# A minibinder on the helix and strand edge of an OmpA family protein

The surface covered by this binder comprised one face of a helix, the loop after it and the edge of the adjoining strand, with a second helix at the rim. It belonged to an OmpA family protein from the Burkholderia cepacia complex. The 63-residue minibinder lay across it with a four-stranded sheet.

Target sequence: LRDKSDPATLVFQCGAAPAEAAPAAAPAAAVVEQVNLSGDALFATDHATLAPTARESLDRLLNERKDHTYTQVTVTGFTDSVGSDDYNLALSKRRAESVAAYLKAHGLKADSMTVSGRGKADPVASNATPEGRASNRRVEIRLER

Starting binder: SMSLDEVINYLKSRGIKYKIDEYDDGIKVVMAYERIDGKDYLFLYGFDKDNKPLFVVKIPLKQ

Computed backbone of the complex, before any changes:
């Protein structure tokens, strides 16, 4: 009843092509969002307290992100080139602080926040024109999740 | 946790520099500049429209 055959056991010996190493568990790429807000929309001239109209931009940002929790949020203030370096550093820092306070107060979920002012560093447009200076007066918000 | 008045009295009694933002919905944030163990921080003390505490956040300050 038993028939013993000499089975050729098929052993698949692949010459291992080097697997392109799937990075074993390549870390999931962080989702990084960058939001740039006009300083003129957020603040009156030379002020760091949020203008009443700032809520429109900030609430929109928050509503679009209400279901997310971020590992890191970085708020950075910038000015145009008008005024001293020290004045612009202080103003930009206080502006970033006001934005961070508003975002946290209105439901932004972040494990960590950082705040800085860059003053007139890193212009995104020419400071020689009013339009360029307006573009440079901004708050940048980086959200990582 | 401390009510708005209690936080303000604390900060005043310690000479801690602070400012207060109030928003249209009645939420308030006290921003206090505190030095702890040689490091500077921005503390955010949040309060609802009835001045009840909502949150405390500590943000390290860079130069």
């Amino acid at each position: 009843l038993r028939d013993k055959s000499d089975p050729a056991t098929l052993v698949f010996q692949c010459g291992a092509a080097p697997a392109e190493a799937a990075p074993a568990a390549a870390p999931a790429a962080a989702v990084v969002e960058q939001v740039n807000l006009s300083g003129d929309a957020l603040f009156a001239t030379d002020h760091a307290t949020l203008a009443p109209t700032a809520r429109e931009s900030l609430d929109r940002l928050l509503n679009e992100r209400k279901d997310h929790t971020y590992t890191q949020v970085t708020v950075t203030g910038f000015t145009d080139s008008v005024g001293s370096d020290d004045y612009n550093l202080a103003l930009s820092k206080r502006r970033a602080e006001s934005v961070a306070a508003y975002l946290k107060a209105h439901g932004l979920k972040a494990d960590s926040m950082t705040v800085s002012g860059r003053g007139k560093a890193d212009p995104v447009a020419s400071n020689a024109t009013p339009e360029g200076r307006a573009s440079n007066r901004r708050v940048e918000i980086r959200l990582e999740r | 946790s401390m009510s708005l008045d209690e936080v303000i009295n604390y900060l005043k009694s310690r000479g801690i520099k602070y400012k207060i933002d109030e928003y249209d919905d009645g939420i308030k944030v006290v921003m206090a500049y505190e030095r702890i163990d040689g490091k500077d921080y921005l503390f955010l003390y949040g309060f609802d429209k009835d001045n009840k505490p909502l949150f405390v956040v500590k943000i390290p300050l860079k130069q």

Every structure and every effect on binding described here was computed, not measured. Each trial was compared with the baseline, the best design up to that point.

## The face of the target helix

Trial 1 made Y23D on the binder's first strand, where the tyrosine lay against target Y102, A105 and H106. Predicted affinity was far lower, and the baseline stayed. The complex could not be modelled reliably. A short, charged side chain probably could not replace a ring covering these aromatic and nonpolar surfaces.

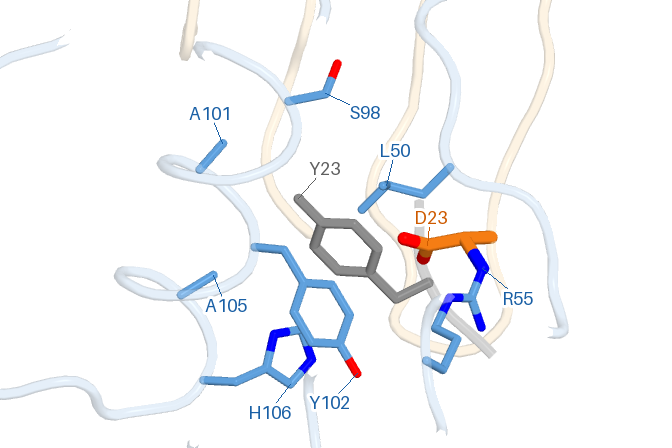
Y23D near target Y102, A105 and H106, with the old side chain gray, the new one orange and target residues blue. Here and below, any dashes link polar atoms that lie close in one sampled model; the text follows the consensus of the predictions, so the two can differ.

In trial 2, L42Y replaced a third-strand leucine that touched target E97. It was predicted to be severely damaging and was dropped. No dependable binding arrangement emerged, perhaps because tyrosine was too bulky for the space between sheet and helix.

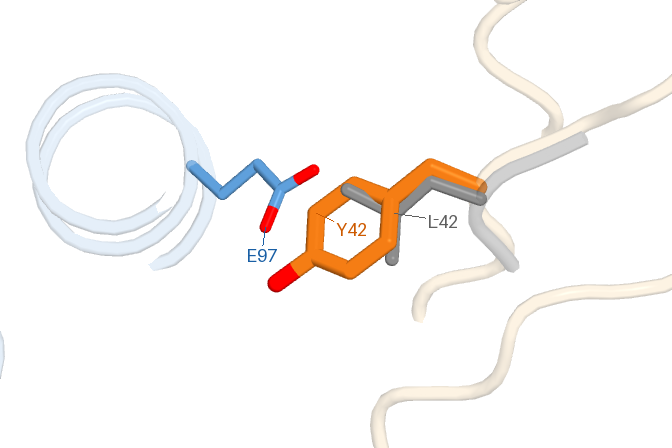
L42Y beside target E97.

Trial 3 tested F55M on the fourth strand, where the ring rested on target K104 and A105. The predicted effect was strongly negative, so F55 remained. The binder's placement became uncertain. Flexible methionine may have been a poor stand-in for a flat ring against alanine and the hydrocarbon stem of lysine.

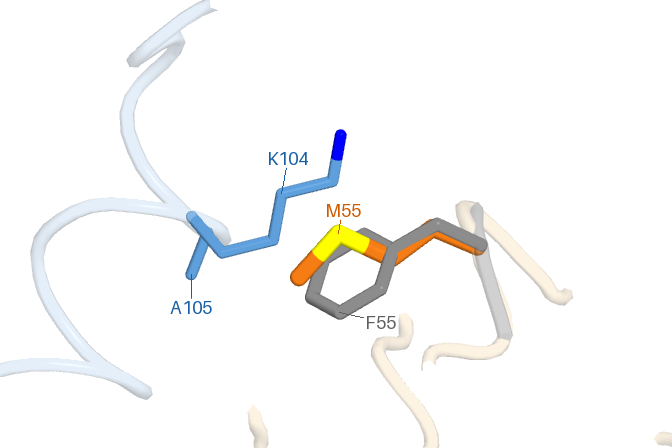
F55M, overlaid on the earlier pose, with target K104 and A105.

Trial 4 introduced M31L on the second strand, at a methionine that contacted target E97. Predicted affinity was higher, and this became the baseline. Leucine kept E97 and added A101, while binder L61 met target K93. A branched, less flexible side chain probably fitted better over the small alanine.

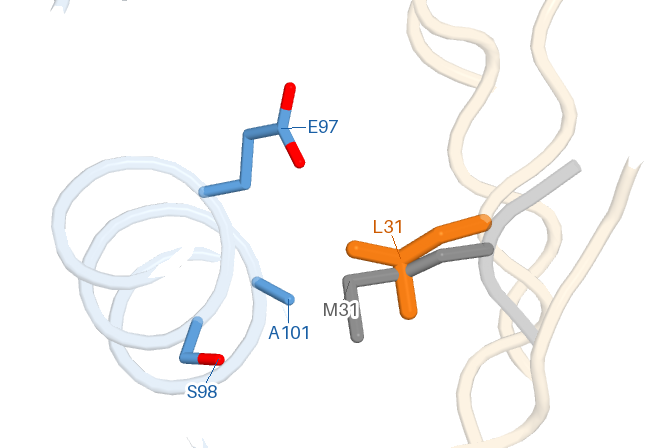
M31L with target E97, S98 and A101.

Trial 5 made Y23N. In this baseline, the tyrosine hydrogen-bonded to the backbone of target Y102 and packed against Y102, A105 and H106. The variant was expected to be a much weaker binder and was discarded. Again the model found no convincing placement. Since neutral asparagine fared like aspartate, the missing ring seemed a likelier cause than charge.

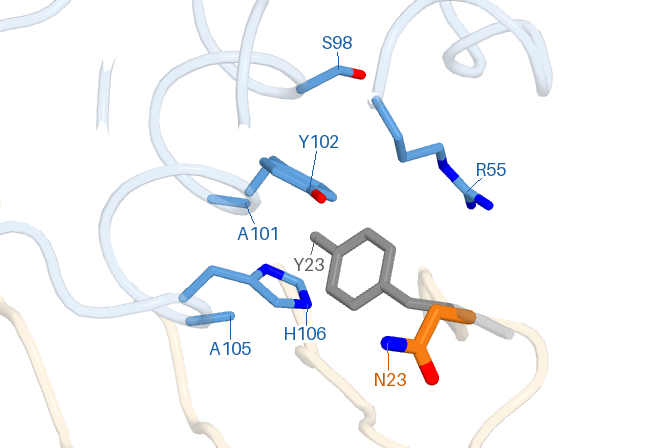
Y23N, overlaid on the earlier pose, near target Y102, A105 and H106.

## The end of the helix and the following loop

In trial 6, V57F changed a fourth-strand valine whose only partner was target K104. It was predicted to be highly advantageous and joined M31L in the baseline. The ring retained K104 and reached D111, S112 and M113. Binder L44 also gained K104, although Y23 lost A105. Phenylalanine apparently filled space between helix and strand that valine had left open.

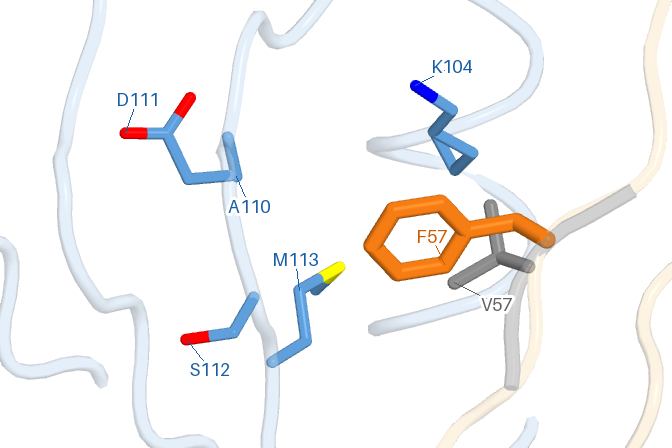
V57F among target K104, D111, S112 and M113.

Trial 7 combined Y23F+F57N. Y23 had bonded to the backbone of target Y102 and touched Y102 and H106, while F57 covered K104 and D111 to M113. Predicted affinity fell sharply, and neither substitution was kept.

The binder shifted. F23 contacted target L50, A101, Y102 and H106 but lacked the bonding hydroxyl, and N57 hydrogen-bonded to K104 but gave up the loop and strand. Binder L31 lost A101, L44 lost K104, and K19 approached the like-charged target R94. Either substitution could have been responsible.

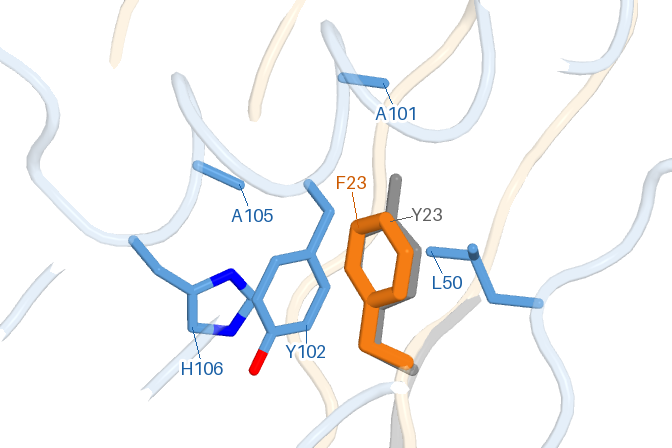
Y23F, with the old binder overlaid on the new pose, near target L50, A101, Y102 and H106.

## The sheet over target A101

Trial 8 tried V29I at a second-strand valine sitting on target A101. The predicted effect was strongly negative, leaving the baseline in place. Isoleucine still touched A101, so the contacts did not explain the result, though the extra methyl group may have crowded a close fit.

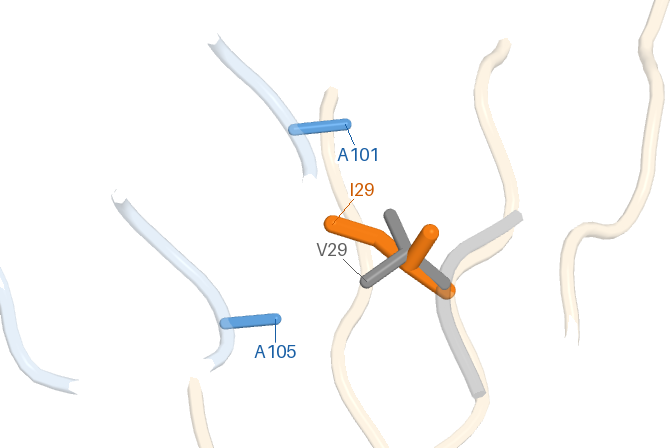
V29I with target A101 and A105.

Trial 9 paired L4K+L44I. L4, in the binder's helix, had no lasting target contact, whereas L44 on the third strand touched target A101 and K104. The pair was predicted to be damaging and was set aside. K4 also stayed clear of the target, I44 kept only A101, and binder V29 lost A101. Branching nearer the backbone may have shortened the reach of position 44, but an effect of L4K on the fold could not be excluded.

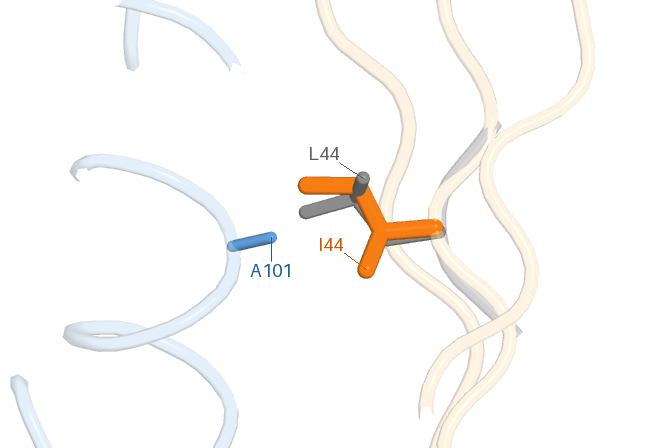
L44I, with the old binder overlaid on the new pose, beside target A101.

In trial 10, V29A+L42A trimmed side chains that rested on target A101 and E97, respectively. This design was expected to bind far more weakly, and the baseline held. No trustworthy complex was obtained. Shrinking both may have left too little nonpolar surface against the helix.

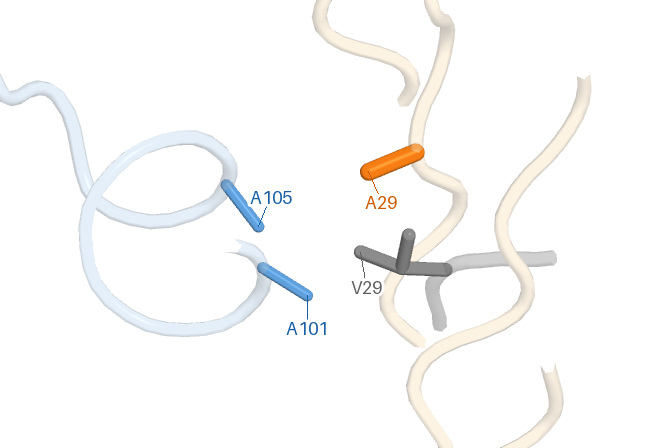
V29A near target A101 and A105.

## The rim and the strand edge

Trial 11 made D24E in a binder loop, where aspartate leaned on target R55. The substitution was predicted to be tolerated, with no clear gain, so D24 stayed. Glutamate only grazed P52 and R55, suggesting that this rim contact contributed little.

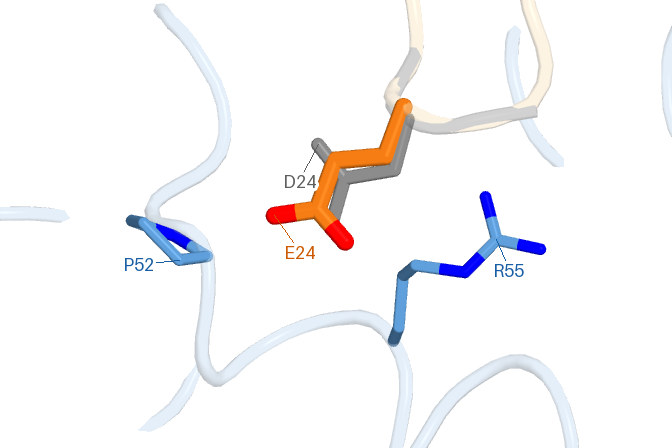
D24E near target P52 and R55.

Trial 12 applied P60S+L61I to the fourth strand. P60 had only brushed target M113, and L61 had made marginal contact with K93, E97 and V115. The predicted effect was positive, and both entered the baseline.

S60 formed backbone hydrogen bonds with target M113 and V115 and touched T114. I61 settled against K93 and V115, and binder K62 bonded backbone to backbone with V115. Meanwhile, V29 lost A101 and L31 lost E97. Serine has the backbone NH that proline lacks, and isoleucine favors strands, so either or both may have improved pairing with the target's strand.

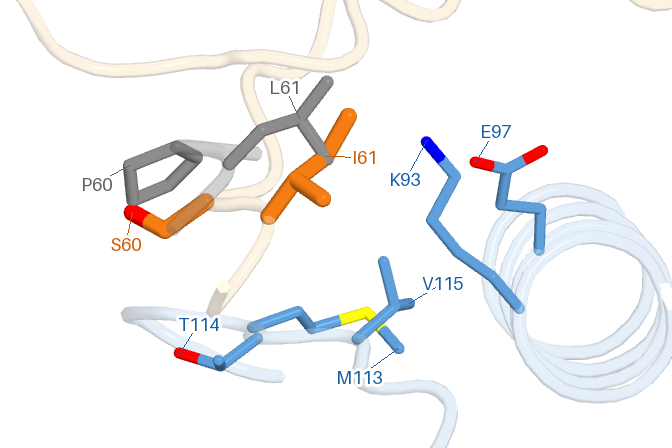
P60S+L61I with target K93, M113, T114 and V115.

Trial 13 tested F57Y, at the ring contacting target K104, D111, S112 and M113. Predicted affinity was essentially unchanged, and F57 was retained. Tyrosine kept K104 and M113 and hydrogen-bonded to the backbone of A110, which may have offset losing D111 and S112.

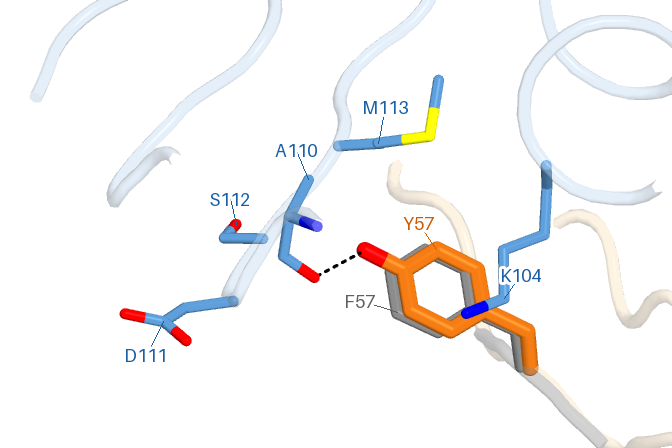
F57Y among target K104 and A110 to M113.

Trial 14 combined D24E+D25Y. D24 touched target R55, while D25 formed a salt bridge with R55 and a hydrogen bond to H106. Predicted affinity was lower, and the pair was not adopted.

The binder moved, and E24 took over both polar interactions while Y25 made no stable contact. Binder Y23 regained A105 but lost its bond to the Y102 backbone. Because D24E alone had been neutral on an earlier baseline, D25Y was the likelier cause, perhaps by forcing this rearrangement.

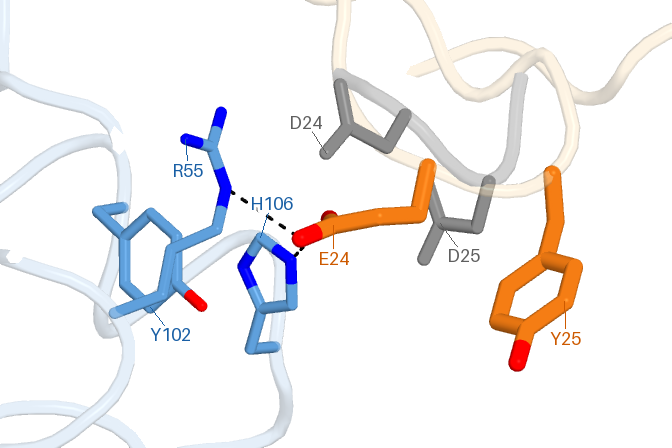
D24E+D25Y, with the old binder overlaid on the new pose, near target R55, Y102 and H106.

## The margins of the contact surface

In trial 15, L42A alone shortened the leucine against target E97. It was predicted to be tolerated without benefit, and the baseline stood. Alanine no longer reached the target, so this contact appeared dispensable. That pointed to V29A, or the combination, in trial 10, although the baseline had since changed.

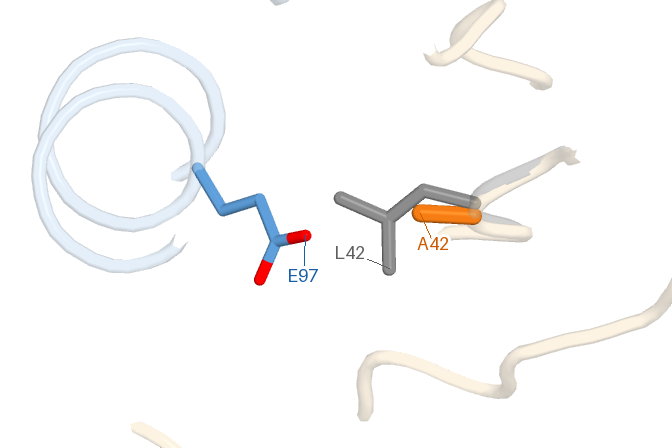
L42A near target E97.

Trial 16 made I27M on the second strand, where isoleucine skimmed target A105 and H106. The variant was expected to be a weaker binder and was not kept. Methionine packed more fully against both, while binder D24 lost R55. The contacts gave no clear explanation, though isoleucine may have supported the strand better.

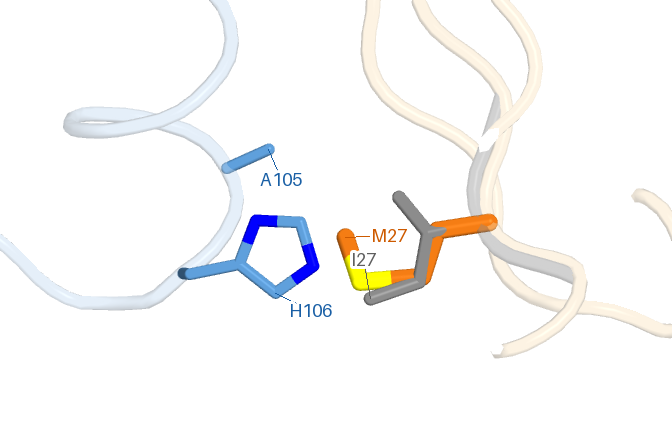
I27M, with the old binder overlaid on the new pose, beside target A105 and H106.

Trial 17 paired D24Y+K62R, at loop residues that touched target R55 and bonded to the V115 backbone, respectively. The predicted effect was neutral, so the baseline remained. Y24 still met R55, R62 kept the backbone bond and added T114, and binder Y23 regained A105. Neither interaction seemed to require the original side chain.

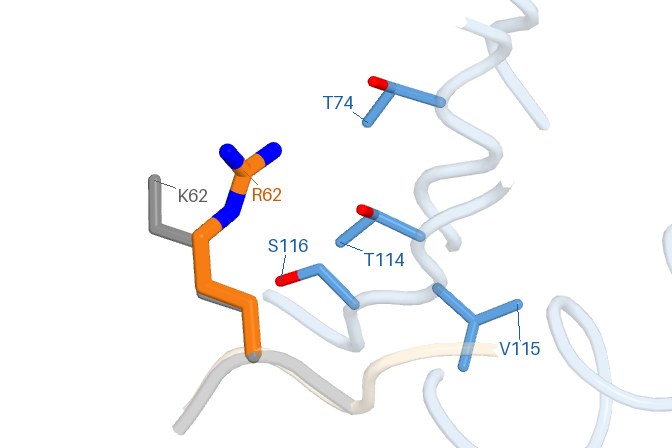
K62R near target T114, V115 and S116.

Trial 18 restored two starting residues with F57V+S60P. F57 had spanned target K104 and D111 to M113, while S60 paired with M113 and V115 and touched T114. Predicted affinity was much lower, and both reversions were rejected.

V57 reached only K104, and P60 kept T114 and the V115 bond but lost the bond to M113. Binder L31 gained E97 and K62 gained T114, while D24 lost R55. Trial 6 suggested that removing the ring mattered, but proline's share could not be separated.

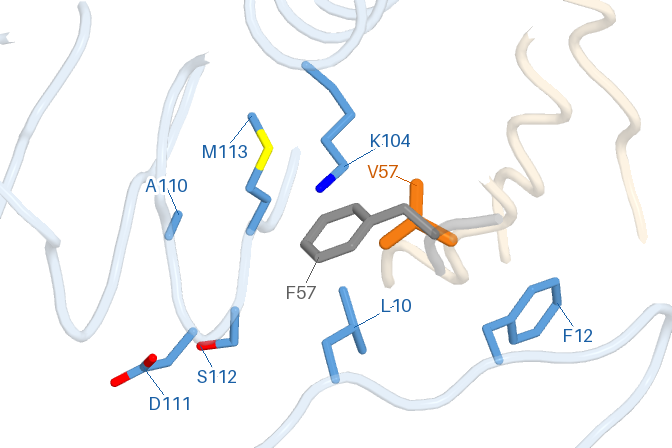
F57V with target K104, D111, S112 and M113.

Trial 19 tried D21L on the first strand, where aspartate was only just in contact with target S98. Predicted affinity scarcely moved, and D21 stayed. Leucine merely brushed A101, and binder D24 lost R55. Position 21 probably lay too far out for a nonpolar side chain to help.

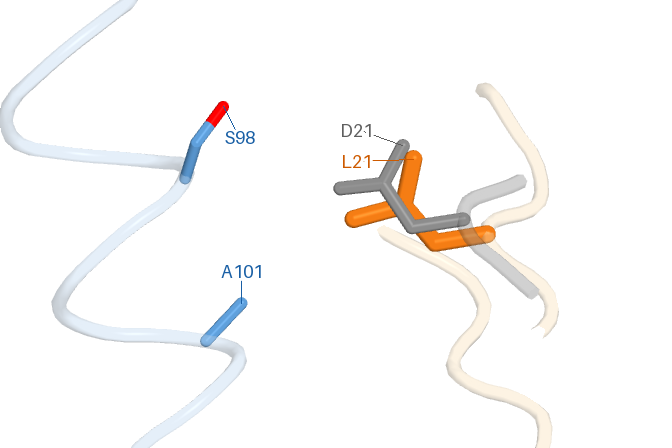
D21L near target S98 and A101.

## The whole interface

The best design was the baseline from trial 12, carrying M31L+V57F+P60S+L61I. Its predicted affinity was far higher than that of the starting binder, and its interface was modelled with confidence.

Final binder: SMSLDEVINYLKSRGIKYKIDEYDDGIKVVLAYERIDGKDYLFLYGFDKDNKPLFVFKISIKQ

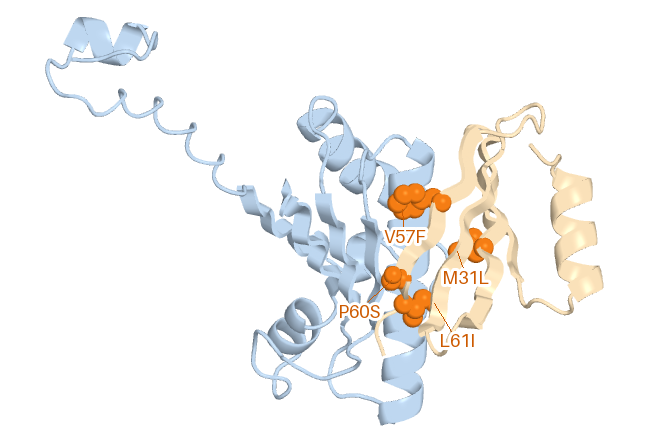
The final complex, with the target pale blue, the binder pale orange and side chains changed from the start as orange spheres.

## What the target wants

The predictions favored aromatic binder residues around the end of the target helix: Y23 against Y102 and H106, F55 over K104 and A105, and phenylalanine or tyrosine at 57 between K104 and M113. Over target A101 they favored compact nonpolar side chains, namely L31, L44 and nearby V29, with Y33 hydrogen-bonding to E97 in support.

Along target M113 to V115, the favored design paired backbone to backbone through S60 and K62, with I59 and I61 packed alongside. At the rim, it kept the acidic D25 facing target R55 and H106. Binder positions 21, 24 and 62 accepted the changes tried, and 42 could shrink.

The predictions argued against small polar residues at 23, methionine at 27 or 55, and added bulk at 29 or 42. Less directly, they also disfavored a small side chain at 57, tyrosine at 25 and proline at 60.